Side-chain swaps in a minibinder against glutathione peroxidase

The target was glutathione peroxidase: MRKFGLVLLLCVAAGMSWAATKSIYDFTMRSIDGEQVSLGKFKGKVVLVVNVASKCGFTPQYSGLESLYEKYKDKGFVIVGVPANNFMQQEPGTDAEIKKFCTNKYNVSFPMMSKVSVLGDDKTPLYQYLTSKDTDPEFAGDIKWNFTKFLFDRNGKPVARFEPEVKPDSPEVEQAVQSALGQ

The starting minibinder was: PSGVSDDVVERAEALFAEIDAVHREMKRELRATDGKSISRDVVRQTIQLFRRHLALYAEFRRQNADGDDEELAEEFAYHAGLLGYMFALIAAQ

Modelled complex:
């Protein structure tokens, strides 16, 4: 009687935990330094999630991303940079090489994650969530290139998606960030 | 003075404008067809712009051997990135 009831409760609890993924805050990622980082640490902040690469024609967007971060970080804004090698092998380096590159060339100071897949059968759980109509119906769809941007309000609700050619320091992106900040 | 001729600068600016225009047309066609179609004419133009970009970039690199024109180099890089993205959109068809 007791042993059967306990097994049933554990199965239900495990199923409920998996089914309860409701926002970006339920994800944990590895940082570029190898540490586990819960995205729940960003609760109450406006978050911009961007897949990045070091050998892309759009790689100079790191400058605009850093400028945007410096301007709004003290108002509750954070950027999460996600290195990915999915597009023309434009991010072939190790996490250490990627960190050195973006820090030295572009002075990147926002959080960077360990390199992951953002497309295909091995895409990371965060990007499964971002690109699925079931979990992100307004902004779903496969990542098609480097520097695709997803914006989340202070409650972790997706509020914008910007395609790769949209510069991070453009009026379009800045106005969306200001609006999400309540400015 | 920069080693990059006025002719290369002028041709680069014109080429960048053409790439931007074809990209805008590609977005317009994708929006009009719910992401399902890009015309053969836009695909053909994208291929021709890529070839012209490669050739002109090679000419620019020969004239900018010292690397002094960083602004134009960044514009070439941006448009290489934009052409790469445009091909990814074509391939997704």
């Amino acid at each position: 009687m007791r042993k059967f009831g306990l097994v049933l409760l554990l199965c239900v609890a495990a199923g409920m935990s998996w089914a309860a993924t409701k926002s970006i805050y339920d994800f944990t990622m590895r940082s570029i330094d190898g540490e586990q980082v819960s995205l729940g640490k960003f609760k109450g902040k406006v978050v911009l999630v961007v897949n990045v690469a070091s050998k892309c024609g759009f790689t100079p967007q790191y400058s605009g991303l850093e400028s945007l971060y410096e301007k709004y970080k003290d108002k509750g804004f954070v950027i999460v940079g996600v290195p990915a090698n999915n597009f023309m092998q434009q991010e072939p380096g190790t996490d250490a090489e990627i960190k050195k590159f973006c820090t030295n060339k572009y002075n990147v100071s926002f959080p960077m994650m360990s390199k992951v897949s953002v497309l295909g059968d091995d895409k990371t759980p965060l990007y499964q969530y971002l690109t699925s109509k079931d979990t992100d119906p307004e902004f779903a769809g496969d990542i098609k290139w480097n520097f695709t941007k997803f914006l989340f309000d202070r409650n972790g609700k997706p509020v914008a998606r910007f395609e790769p050619e949209v510069k991070p320091d453009s009026p379009e992106v800045e106005q969306a960030v200001q609006s999400a900040l309540g400015q | 003075p920069s080693g990059v001729s006025d002719d290369v600068v002028e041709r680069a600016e014109a080429l960048f404008a053409e790439i931007d225009a074809v990209h805008r047309e590609m977005k317009r066609e994708l929006r009009a067809t719910d992401g399902k179609s890009i015309s053969r004419d836009v695909v053909r133009q994208t291929i021709q712009l890529f070839r012209r970009h490669l050739a002109l970039y090679a000419e620019f690199r020969r004239q900018n051997a010292d690397g002094d024109d960083e602004e134009l180099a960044e514009e070439f890089a941006y448009h290489a990135g934009l052409l790469g993205y445009m091909f990814a959109l074509i391939a997704a068809q």

Every structure and binding outcome here was computed, and none was measured.

1. The first mutant carried Y78W in the binder's third helix, where tyrosine had rested against target residues F58 and K167. The swap was predicted to stabilize the complex, and this mutant became the incumbent, the design on which further swaps were built. W78 kept both contacts and also reached the target's Q61 and E165, so its larger ring probably helped by covering more surface.

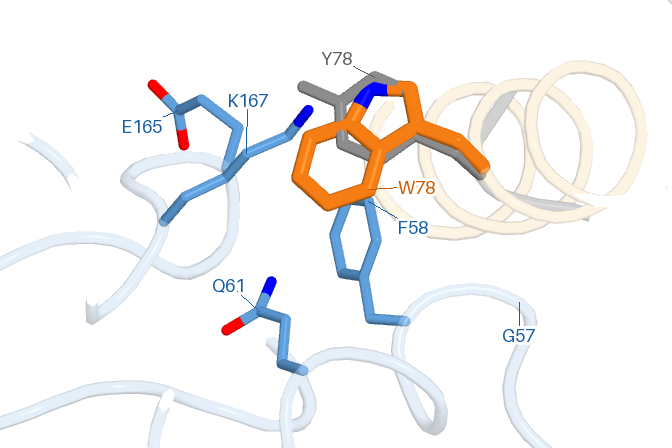
Y78W, with the old side chain in gray, the new one in orange, and target residues G57, F58, Q61, E165 and K167 in blue. Dashes in these pictures mark polar contacts in a single prediction; only those that persist from model to model count as bonds in the text.

2. Y85K, farther along the same helix, replaced a tyrosine that lay against the target's W145 and P164. Predicted binding was far weaker than the incumbent's, and Y85 stayed. The mutant could not be placed on the target with confidence. A flexible, charged lysine was probably a poor substitute for a broad aromatic face beside those two rings.

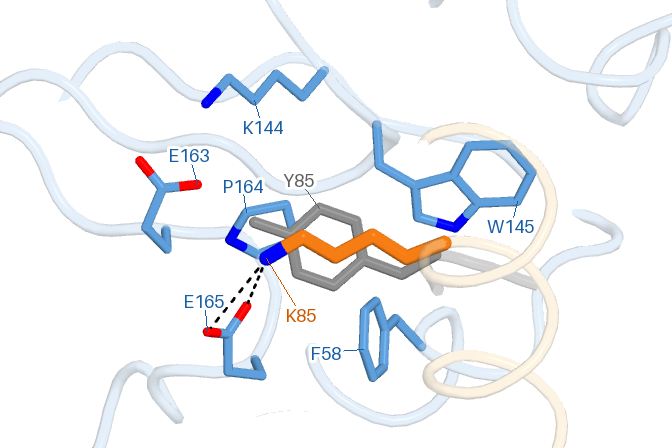
Y85K among target residues F58, K144, W145, E163, P164 and E165.

3. H23F changed a histidine in the binder's first helix that touched target E165. The predicted affinity exceeded that of the incumbent, and F23 was carried forward with W78. Phenylalanine touched the same glutamate, so no new partner explained the gain. A nonpolar side chain may have sat more comfortably against the carbon portion of E165.

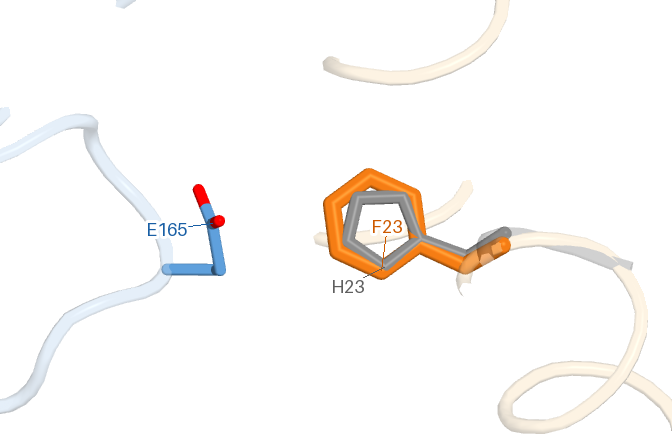
H23F beside target residue E165.

4. G81D put a carboxylate on the third helix, where glycine had only grazed the target's G57, F58 and W145. The swap greatly stabilized the modelled complex and joined the incumbent. D81 nestled against target C56, G57, F58 and W145, forming hydrogen bonds with the G57 backbone and with Q90 and W145. Nearby, binder Y85 and A88 gained contact with target K144, while binder L89 lost it. The aspartate likely filled a vacant space lined with hydrogen-bond donors.

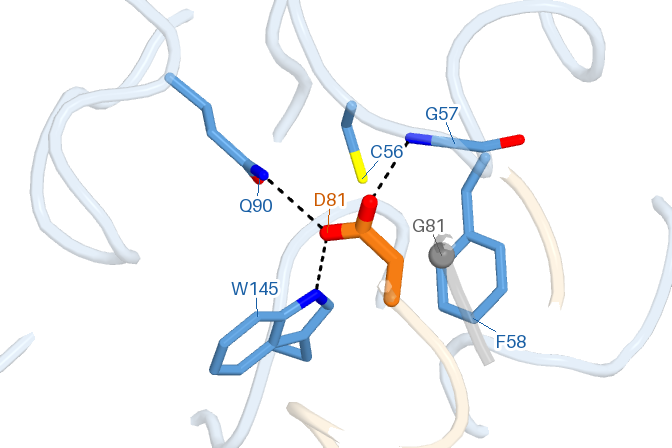
G81D among target residues C56, G57, F58, Q90 and W145.

5. A77G removed a third-helix methyl group that just brushed target G57. Against the incumbent, predicted binding was about equivalent, and A77 was retained. Glycine made the same marginal contact, suggesting that the methyl group contributed little.

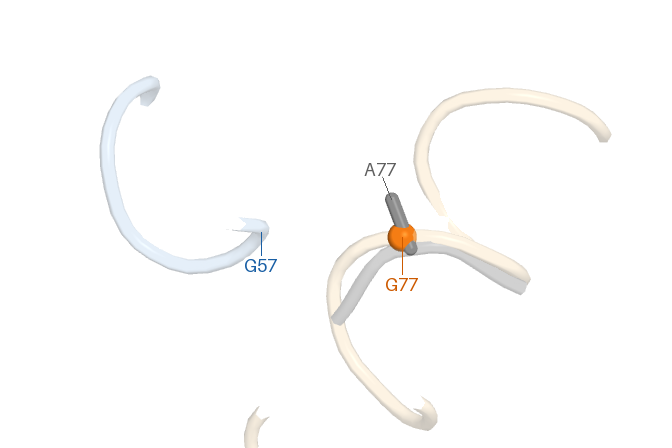
A77G beside target residue G57.

6. D81W put tryptophan in place of the aspartate that hydrogen-bonded to target G57, Q90 and W145. The predicted affinity trailed the incumbent's by a wide margin, so D81 remained. No reliable bound arrangement emerged. The indole was probably too bulky for the space, and it could not accept hydrogen bonds as the carboxylate had.

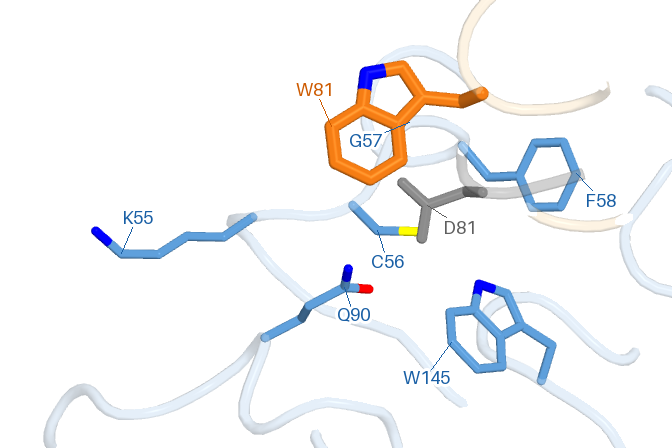
D81W among target residues K55, C56, G57, F58, Q90 and W145.

7. G84L added a branched side chain to the third helix, where glycine had scarcely reached target W145. The stability of the modelled complex was essentially unchanged, and the swap was not kept. L84 leaned on W145, but binder D81 lost its packing against that residue, and binder A88 lost contact with target K144. The gain and the losses may have cancelled.

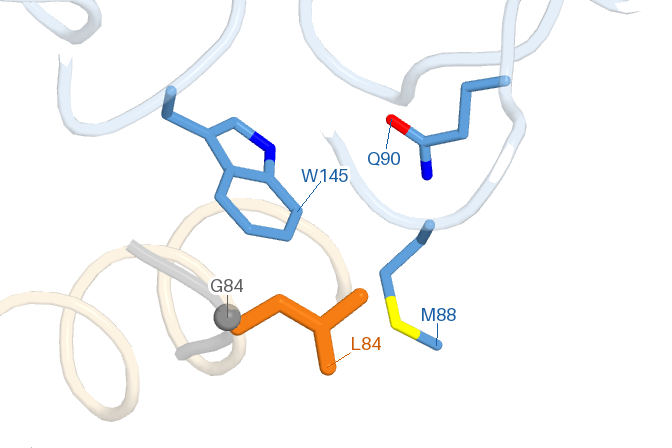
G84L near target residues M88, Q90 and W145.

8. L82M exchanged a third-helix leucine, which sat against target F58, for the more flexible methionine. Computed binding was comparable to the incumbent's, and L82 stayed. M82 touched target E165 instead of F58, apparently trading one contact for another of similar worth.

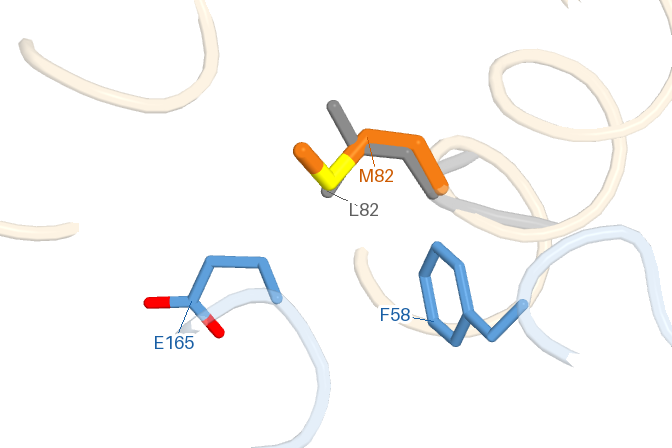
L82M with target residues F58 and E165.

9. D81M placed methionine where aspartate had fitted against target C56, G57, F58 and W145. The expected affinity fell far below that of the incumbent, which kept D81. The mutant's position on the target was uncertain. Methionine's flexibility could ease crowding, but its sulfur was likely a poor stand-in for the hydrogen-bonding oxygens.

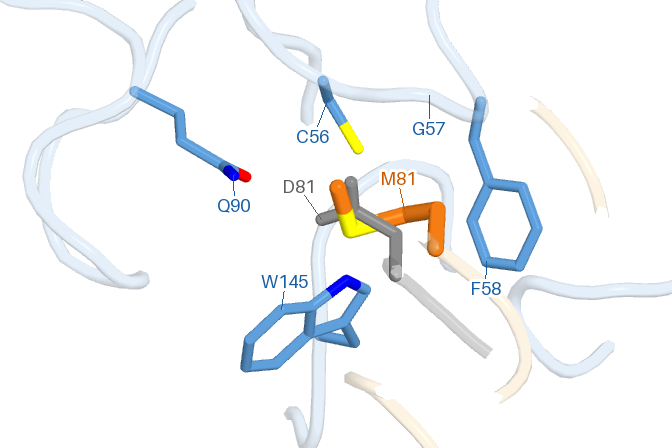
D81M among target residues C56, G57, F58, Q90 and W145.

10. D81H substituted a polar ring for the carboxylate that bonded to the target's G57 backbone, Q90 and W145. The swap was predicted to destabilize the complex severely and was dropped. There was no trustworthy structure from which to read new contacts. Polarity alone seemed insufficient, perhaps because histidine lacked the charge and compact shape of aspartate.

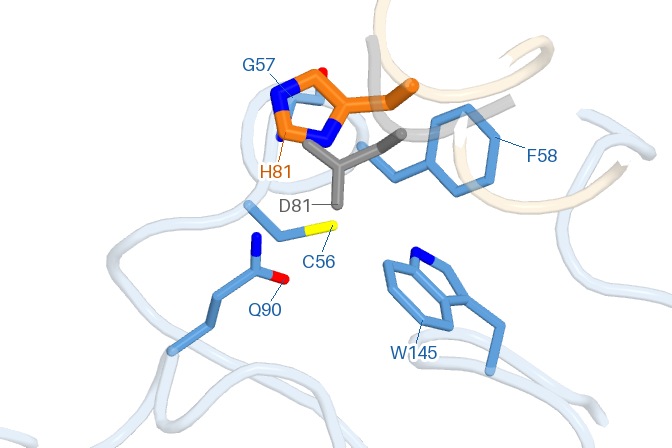
D81H among target residues C56, G57, F58, Q90 and W145.

11. D81Y introduced tyrosine where aspartate had been tucked beside target F58 and W145. Predicted binding was much weaker, and the incumbent stood. The mutant found no convincing placement. Although tyrosine offered a hydroxyl, its ring presumably held that group too far out to recreate the aspartate's hydrogen bonds.

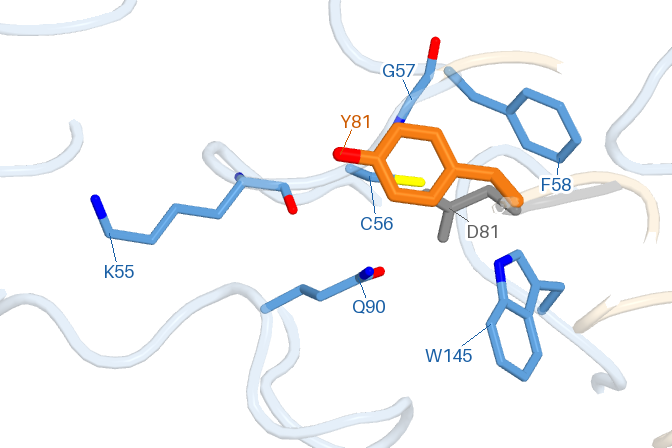
D81Y laid onto the earlier design's pose, with target residues K55, C56, G57, F58, Q90 and W145.

12. A77N put an amide where alanine had made glancing contact with target G57. The computed affinity roughly equalled the incumbent's, and A77 was kept. Asparagine also only skimmed G57. Together with the glycine mutant, this suggested that position 77 lay at a tolerant edge of the interface.

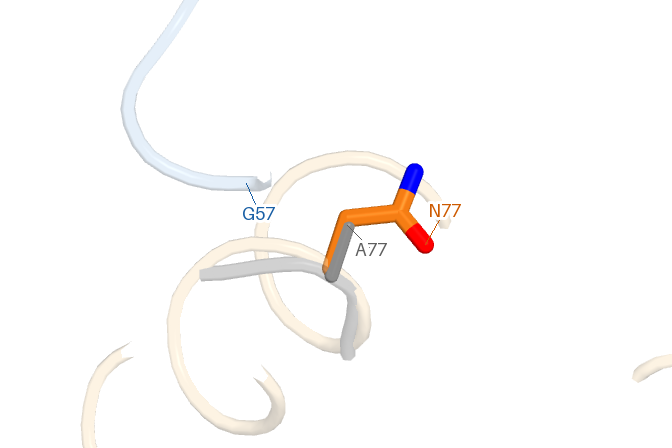
A77N beside target residue G57.

13. D81L replaced the aspartate, hydrogen-bonded to target G57, Q90 and W145, with a similarly branched but nonpolar side chain. The modelled complex was greatly destabilized, and the swap was discarded. No dependable binding geometry was found. Because leucine was fairly close to aspartate in shape, the result pointed to the carboxylate's chemistry as important, beyond simply filling space.

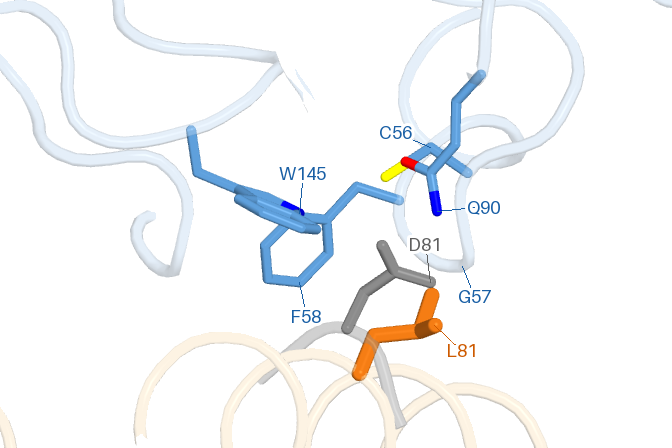
D81L among target residues C56, G57, F58, Q90 and W145.

14. K27Q removed the charge of a first-helix lysine that formed a salt bridge with target E165. Predicted binding was on a par with the incumbent's, and K27 remained. Q27 made a hydrogen bond to the same glutamate, so a neutral donor appeared to serve about as well as a charged one.

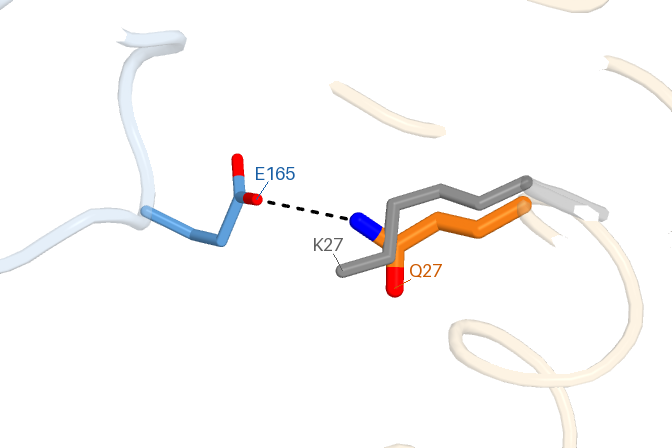
K27Q beside target residue E165.

15. Y85D put a short acidic side chain in place of the ring that contacted target K144, W145 and P164. The predicted affinity lagged far behind the incumbent's, and Y85 was retained. The bound structure was too uncertain to interpret. With both lysine and aspartate faring badly here, loss of the ring's packing was a likelier cause than the sign of the charge.

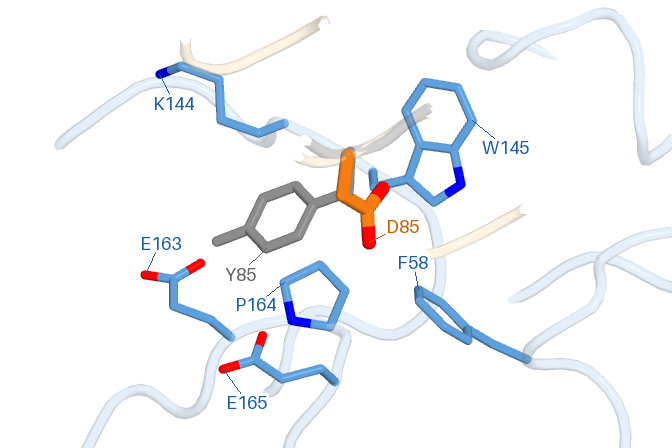
Y85D laid onto the earlier design's pose, with target residues F58, K144, W145, E163, P164 and E165.

16. F23L exchanged the first-helix phenylalanine, which rested on target E165, for leucine. The modelled complex was about as stable as before, and the incumbent kept F23. L23 still touched E165, while binder L82 gained contact with that glutamate and binder L89 with target K144. A nonpolar side chain seemed sufficient at position 23, with or without a ring.

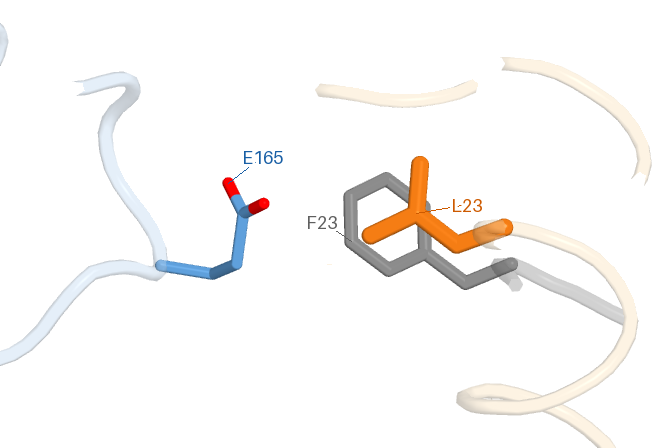
F23L beside target residue E165.

The best design overall combined H23F, Y78W and G81D. It was predicted to bind far better than the starting minibinder, with a confidently modelled interface.

Its sequence was: PSGVSDDVVERAEALFAEIDAVFREMKRELRATDGKSISRDVVRQTIQLFRRHLALYAEFRRQNADGDDEELAEEFAWHADLLGYMFALIAAQ

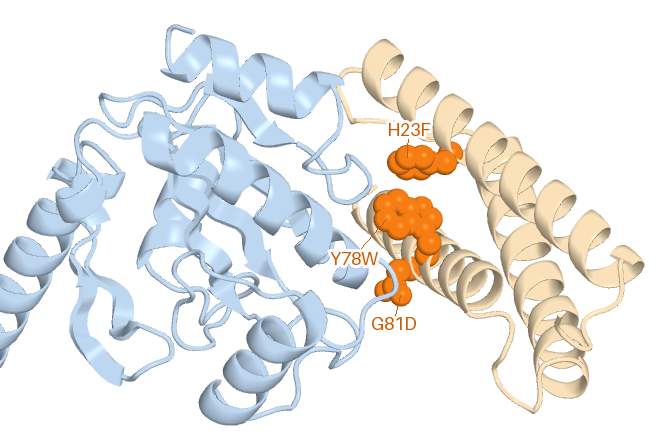
The whole final complex, with the target in pale blue, the binder in pale orange, and the side chains changed by H23F, Y78W and G81D as orange spheres.

For this target, the predictions favored an interface carried mainly by binder positions 78, 81 and 85 on the third helix. They favored aspartate at 81, where a compact carboxylate could hydrogen-bond to the target's G57 backbone, Q90 and W145. On either side they favored broad aromatic residues: tryptophan at 78 against target F58, Q61, E165 and K167, and tyrosine at 85 against target K144, W145 and P164.

On the binder's first helix, facing target E165, the predictions favored a nonpolar residue at 23, either phenylalanine or leucine, and accepted lysine or glutamine as a hydrogen-bond donor at 27. Binder positions 77, 82 and 84 tolerated the swaps tried but gained nothing clear from them. The choices to avoid, by these predictions, were a charged residue in place of Y85 and a nonpolar or ring-bearing side chain in place of D81.